# A nanobody against ribosomal protein uL23

The target was large ribosomal subunit protein uL23 from Planctomycetota bacterium.

Target sequence: MDPYQIVKRPLHTEKSVADRDQRHTYHFEVAPDASKEDIKKAIEKIFEVRVADVRTMSRHGKPRRSRMKLVHTSGWKKALVTLAEGDNIDLGY

Starting nanobody, numbered sequentially along the chain: EVQLVESGGGLVQTGDSLRLSCAASGSISGVLMMAWFRQAPGKQRELVARVWSAGGIDYADFAKVRFTISRDTAKQTVYLQMSSLRPEDTAVYYCAVYPKGRLYWGQGTQVTVSS

Co-folded model of the target and the binder:
Amino acid sequence: MDPYQIVKRPLHTEKSVADRDQRHTYHFEVAPDASKEDIKKAIEKIFEVRVADVRTMSRHGKPRRSRMKLVHTSGWKKALVTLAEGDNIDLGY
Amino acid sequence: EVQLVESGGGLVQTGDSLRLSCAASGSISGVLMMAWFRQAPGKQRELVARVWSAGGIDYADFAKVRFTISRDTAKQTVYLQMSSLRPEDTAVYYCAVYPKGRLYWGQGTQVTVSS
């Protein structure tokens, strides 16, 4: 898979900032069909860092009404990417 | 090596519009993110807007209504359309691009909005 289509965006919350600072772990939205190995390779290629661990979670879309039916928005996948000691990712903030 | 060329800044009046451009060139095999930041005198640099390779867009709260970020992938160029400009938008605007391994910064372009 194309690394630039696997890694969609970083997730920035109070929890993700704490994980970054305390556990060297970065939170990303990733392609829903990407495996842990795909995500590791993409992160290592794009950011030129070493990945120690990847955890993933699938997220359901939100229910909403559309045309008198209950539908779900698209699901997405979250990745928790732990870097090896001494590596970091800098995106300007 | 990546080079960024910014343009479109200047002096305008309150209520005016401006379009900023930033062209990226050099040895680029892909681009994860293209973004605009700004820094007003005496303040820290802050995100204005950014676009991700997968198409996701983030705006700062102050920019959501009045500014639009877009990109031309063929030209490797990112734009910032600024509308309804206010004096508090006065700042140096910086292009930032993440292709691979590190973040690259433009030299900045001054935007000044008079009352």

All structures and binding changes described here were predicted computationally, and none was confirmed by measurement.

## Lys100 to His and Leu103 to Tyr

In the binder's CDR3, Lys100 lay against target Lys45, Ile46 and Glu48, and Leu103 against Leu91. For this mutant, predicted association was disfavored relative to the starting sequence, which remained the working design.

His100 hydrogen-bonded to target Glu48 but left Lys45, while Tyr103 hydrogen-bonded to the Leu91 backbone. Binder Tyr98 lost Leu91, so the new bonds may have cost hydrophobic packing.

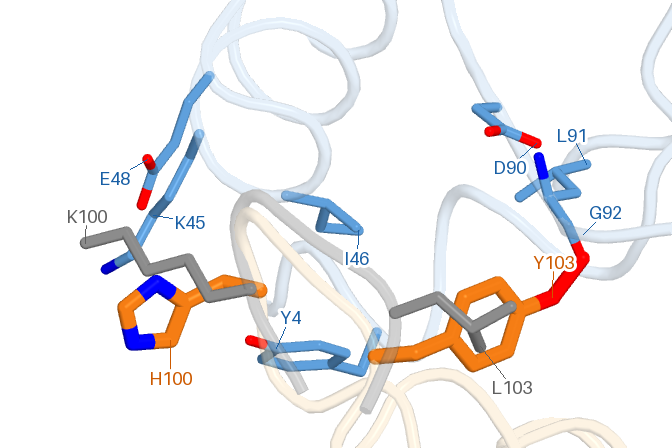
Lys100 to His and Leu103 to Tyr near target Ile46, Glu48 and Leu91, with old side chains gray, new ones orange and target residues blue. Each close-up shows one of several predicted models, with close polar atoms joined by dashes; only those that persist from model to model count as bonds in the text.

## Arg50 to Lys and Tyr98 to Asp

Arg50 in CDR2 touched and hydrogen-bonded to target Tyr93, while Tyr98 in CDR3 covered target Ile46, Phe47 and Leu91. Together, the mutations likely disfavored complex formation by a wide margin.

No reliable bound structure emerged. A carboxylate would suit that hydrophobic patch poorly, although neither mutation was tested alone.

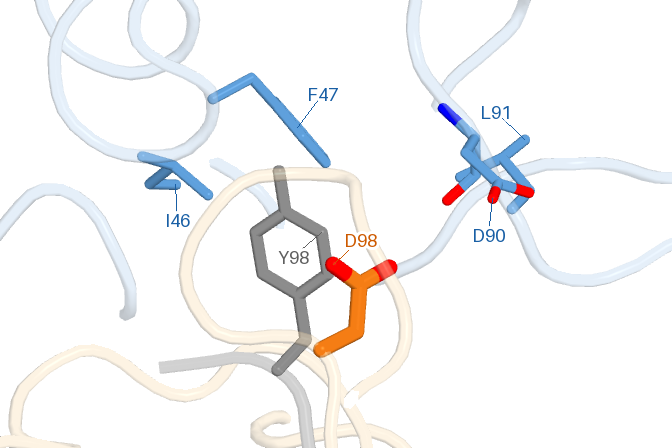
Tyr98 to Asp beside target Ile46, Phe47 and Leu91.

## Asp58 to Phe

Asp58 in CDR2 formed a salt bridge with target Arg9. With Phe in its place, predicted binding was much weaker than for the working design.

The mutant could not be placed with confidence. Phenylalanine cannot form a salt bridge, so the result suggested that this charge pair mattered.

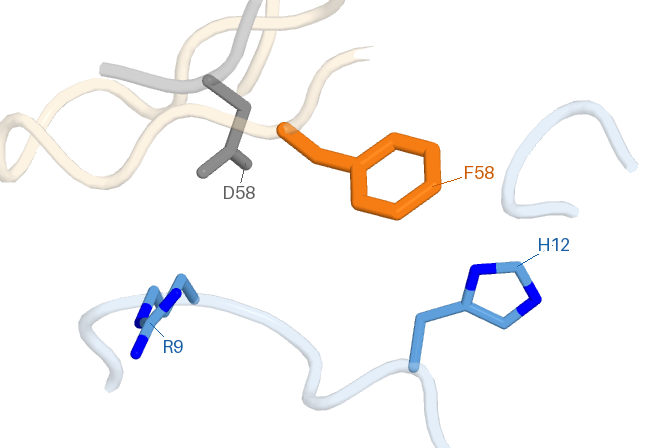
Asp58 to Phe near target Arg9 and His12.

## Leu32 to Val

Leu32 in CDR1 nestled among target Tyr4, Ile46 and Phe47. For the binder carrying Val, modelled association was strongly disfavored.

Its position on the target was uncertain. Valine is shorter and branches next to the backbone, so it may have failed to reach into this hydrophobic cluster.

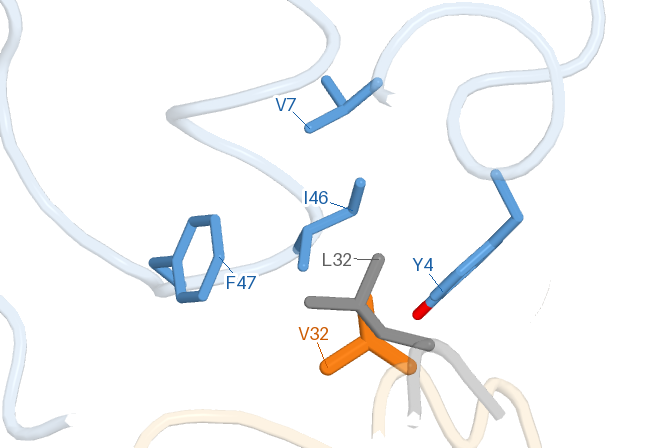
Leu32 to Val among target Tyr4, Val7, Ile46 and Phe47.

## Ala54 to Asp

Ala54 in CDR2 rested against target Lys8. The mutation likely disfavored complex formation.

Asp54 kept that contact and added a salt bridge to target Arg9, but binder Ser53 lost its packing against target Tyr4. Since Arg9 already paired with binder Asp58, another acid may have added too little to offset that loss.

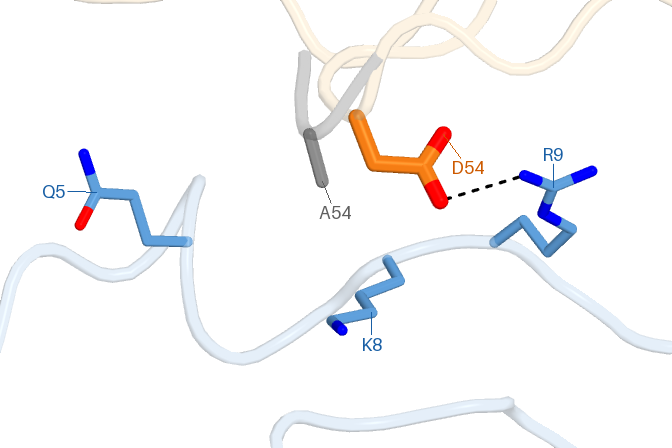
Ala54 to Asp near target Gln5, Lys8 and Arg9.

## Leu32 to Ile and Tyr98 to Phe

Both original residues touched target Ile46 and Phe47, with Leu32 also reaching Tyr4 and Tyr98 reaching Leu91. With the pair replaced, computed binding was far weaker.

The prediction gave no trustworthy complex. Isoleucine shares valine's early branch, and phenylalanine lacks tyrosine's hydroxyl; either difference could have mattered.

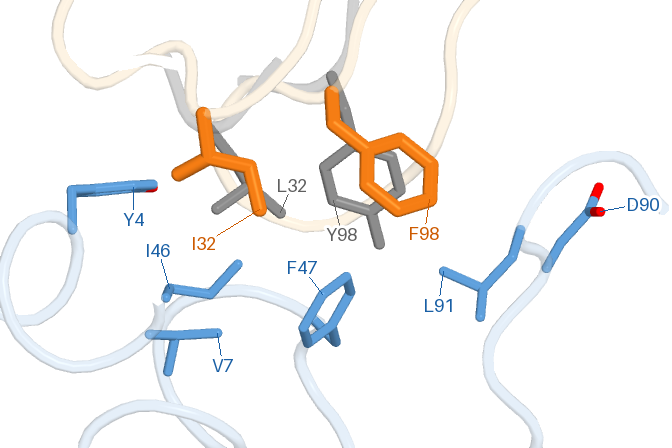
Leu32 to Ile and Tyr98 to Phe around target Tyr4, Ile46, Phe47 and Leu91.

## Ser53 to Leu and Gly101 to Ser

Ser53 in CDR2 touched target Tyr4 and hydrogen-bonded to its backbone. Gly101 in CDR3 made a backbone-to-backbone hydrogen bond with target Ile46. For this mutant, predicted association was heavily disfavored.

The binding arrangement was unresolved. Leucine removed a bonding hydroxyl, and serine added a side chain where the chains met closely, but their effects could not be separated.

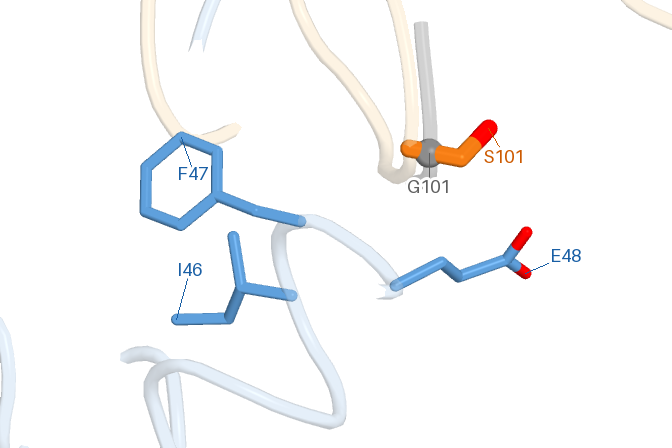
Gly101 to Ser beside target Ile46, Phe47 and Glu48.

## Ser53 to Arg

Here Ser53, which bonded to the target's Tyr4 backbone, changed alone. The mutation likely disfavored complex formation.

Arg53 still touched Tyr4 and formed a salt bridge with target Asp2, but the backbone bond disappeared, and binder Leu32 lost target Ile46. The short hydroxyl apparently seated the loop better than a long, charged side chain.

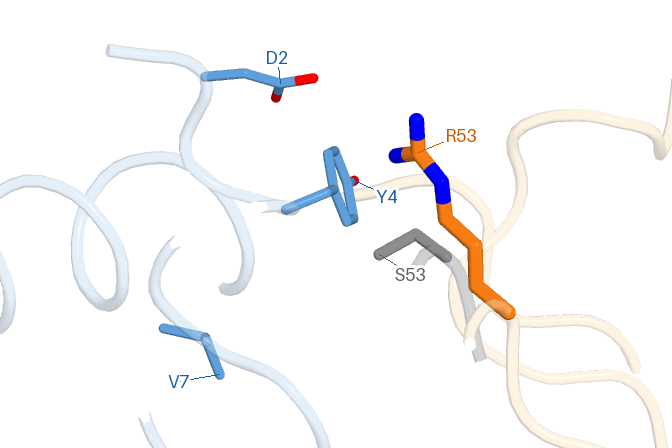
Ser53 to Arg near target Asp2, Tyr4 and Val7.

## Leu32 to Tyr and Asp58 to Arg

Leu32 sat against target Tyr4, Ile46 and Phe47, and Asp58 paired with target Arg9. With both mutations in place, predicted binding was much weaker.

No dependable structure resulted. Arg58 would put a positive charge beside target Arg9, a plausible source of repulsion, though this mutant could not distinguish the two mutations.

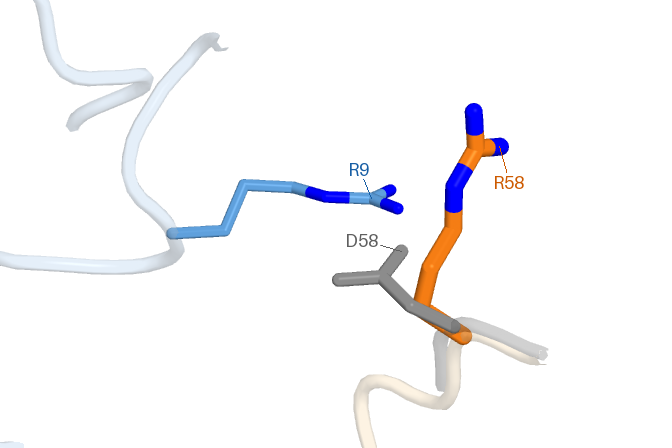
Asp58 to Arg near target Arg9, with the mutant laid onto the earlier design's pose.

## Gly101 to Pro

Gly101 bonded through its backbone to that of target Ile46. For the binder carrying Pro, computed association was strongly disfavored.

The mutant found no convincing position. Proline lacks a backbone NH and restricts the chain's geometry, either of which could have broken this close pairing.

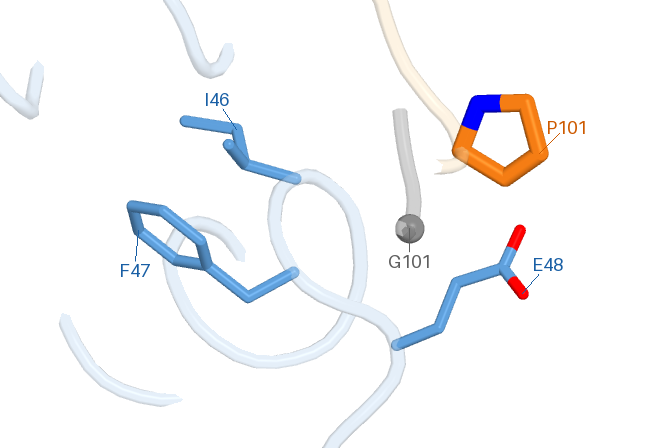
Gly101 to Pro beside target Ile46, Phe47 and Glu48.

## Arg50 to Asp

Arg50 lay against the target's last residue, Tyr93, and hydrogen-bonded to it. The mutation likely favored complex formation, and the mutant became the working design.

Asp50 retained a hydrogen bond to Tyr93. Binder Leu47 now touched Tyr93, Met33 reached target Leu91, and Trp52 reached target Val7. The shorter side chain probably let the target's tail settle closer to the nanobody.

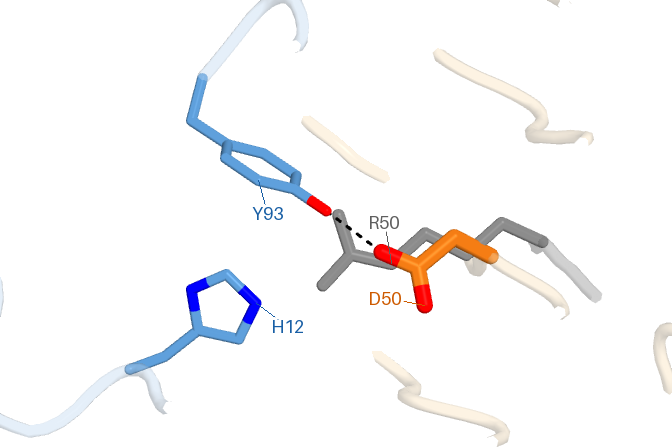
Arg50 to Asp near target His12 and Tyr93.

## Leu32 to Tyr

Leu32, next to the target's Tyr4 and Phe47, was now replaced alone in the Asp50 background. With Tyr in place, predicted binding was stronger, and this mutation was also carried forward.

Tyr32 contacted target Tyr4, Val7, Ile46 and Phe47, probably filling the cluster more fully. Binder Trp52 traded target Val7 and Lys8 for Tyr93, and binder Ala54 lost a contact with target Gln5. The result pointed to Arg58 as the earlier liability, although the backgrounds differed.

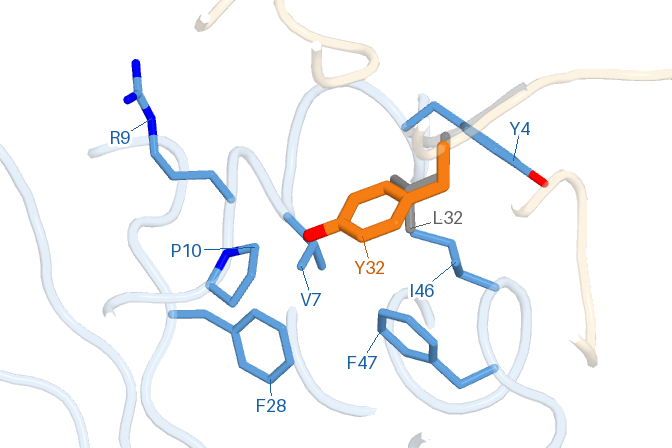
Leu32 to Tyr among target Tyr4, Val7, Ile46 and Phe47.

## Asp58 to Glu and Lys100 to Gly

Asp58 paired with target Arg9, and Lys100 now lay along target Lys45 and Glu48. For this mutant, predicted association was disfavored relative to the working design.

Glu58 preserved the salt bridge, whereas Gly100 only grazed target Tyr4, Ile46 and Glu48. Losing the lysine's packing seemed the likelier cause.

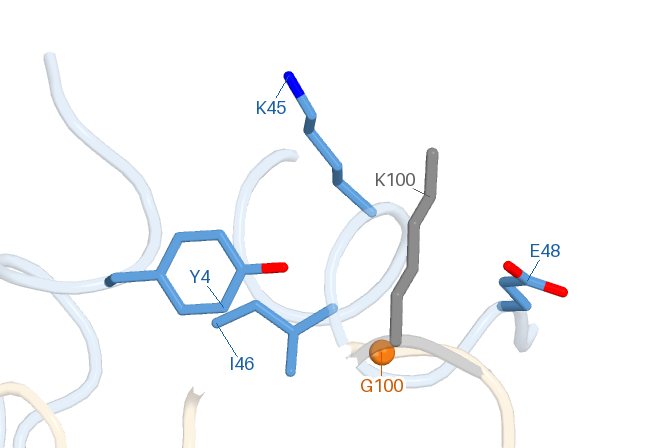
Lys100 to Gly near target Tyr4, Lys45, Ile46 and Glu48.

## Lys100 to Gly

This mutant removed only the Lys100 side chain, the partner of target Lys45 and Glu48. The mutation likely disfavored complex formation substantially.

Gly100 merely brushed target Ile46. Binder Trp52 lost target Tyr93, and binder Ser53 lost a backbone hydrogen bond to target Gln5, suggesting that lysine steadied the wider interface. The contacts did not explain why the loss was milder alongside Glu58.

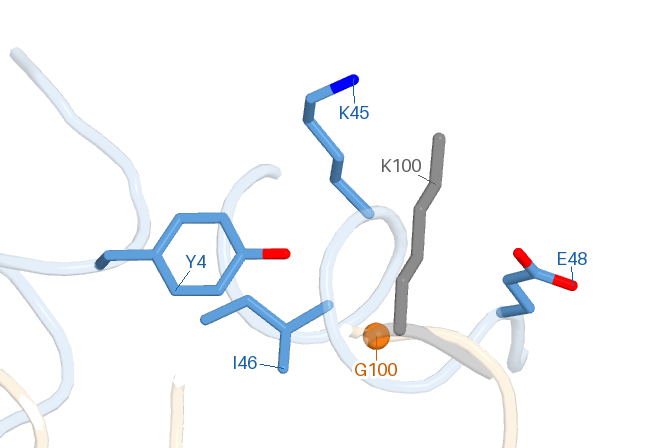
Lys100 to Gly, as a single mutation, near target Lys45, Ile46 and Glu48.

## Trp52 to Tyr and Gly56 to Ala

In CDR2, Trp52 spanned target Arg9, Pro10, Leu91 and Tyr93, while Gly56 hardly reached Arg9. With both mutations in place, modelled binding was stronger, and the mutant became the working design.

Tyr52 stayed against Arg9 and Pro10, gave up Leu91 and hydrogen-bonded to Tyr93. Ala56 rested on Arg9, and binder Ala54 regained target Gln5. The hydroxyl, the added methyl or both could have helped.

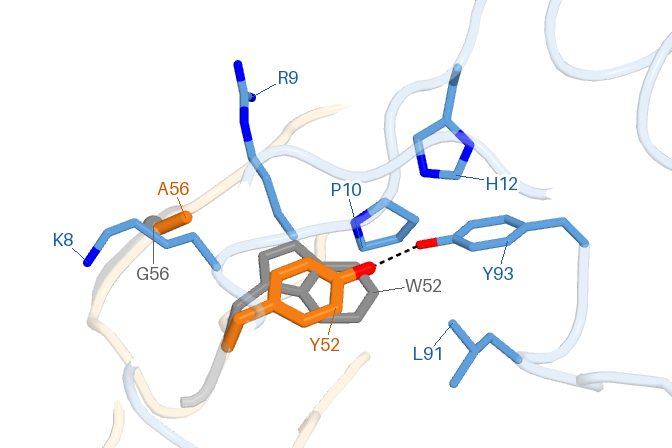
Trp52 to Tyr and Gly56 to Ala near target Arg9, Pro10, Leu91 and Tyr93.

## Ser53 to Asp and Tyr98 to Gln

Ser53 bonded to the target's Tyr4 backbone, and Tyr98 covered target Ile46, Phe47 and Leu91. For this mutant, predicted association was heavily disfavored.

Asp53 exchanged that bond for one to target Gln5 and sat near the like-charged target Asp2. Gln98 retained only Phe47. Binder Asp58 gained packing against target Arg9, but binder Met33, Tyr52 and Lys100 each lost an interaction. Repulsion and reduced hydrophobic cover were both plausible causes.

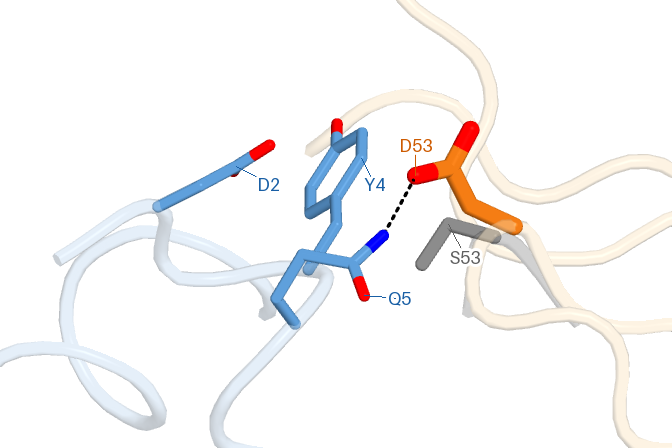
Ser53 to Asp near target Asp2, Tyr4 and Gln5.

## Ala54 to Val and Pro99 to Thr

Ala54 touched target Gln5 and Lys8, while the backbone of Pro99 in CDR3 hydrogen-bonded to target Tyr4. Together, the mutations likely left complex formation about unchanged, and neither was kept.

Val54 held the same partners, but Thr99 made no stable contact. Binder Lys100 lost target Lys45 and Glu48, and binder Gly101 lost its bond to target Ile46. These losses left the even outcome unexplained.

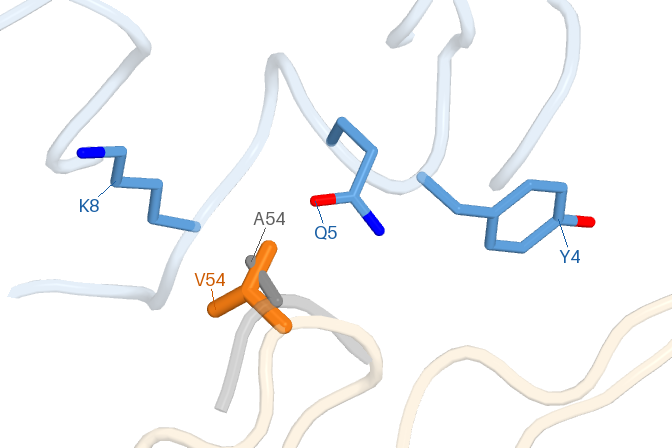
Ala54 to Val near target Tyr4, Gln5 and Lys8.

## The final design

The best design carried Leu32 to Tyr, Arg50 to Asp, Trp52 to Tyr and Gly56 to Ala. It was predicted to bind far better than the starting nanobody, with a confidently modelled interface.

Final sequence: EVQLVESGGGLVQTGDSLRLSCAASGSISGVYMMAWFRQAPGKQRELVADVYSAGAIDYADFAKVRFTISRDTAKQTVYLQMSSLRPEDTAVYYCAVYPKGRLYWGQGTQVTVSS

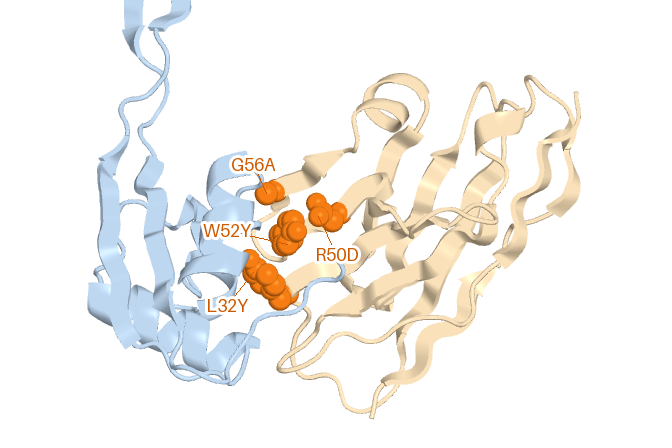
The whole final complex, with the target pale blue, the binder pale orange and side chains that differ from the start as orange spheres.

## What this target wants from a binder

The predictions favored aromatic cover for the target's hydrophobic surface. Binder Tyr32 met target Tyr4, Val7, Ile46 and Phe47, and also hydrogen-bonded to the Val7 backbone. Binder Tyr98 extended the cover to target Leu91, although its replacements were only tested in pairs.

At target Tyr93, the predictions favored a short Asp at binder position 50, with Tyr52 also hydrogen-bonding and framework Phe37 and Leu47 packing alongside. Target Arg9 was best served by an acid at binder position 58, with Tyr52 and Ala56, introduced together, lying against it. Binder Ser53 and Gly101 suited close bonds to the target backbone, and position 100 favored a long lysine beside target Lys45 and Glu48.

The predictions argued against valine at binder position 32, losing the acid at 58, arginine at 53, aspartate at 54, glycine at 100 and proline at 101. They did not favor new salt bridges that came at the expense of existing packing.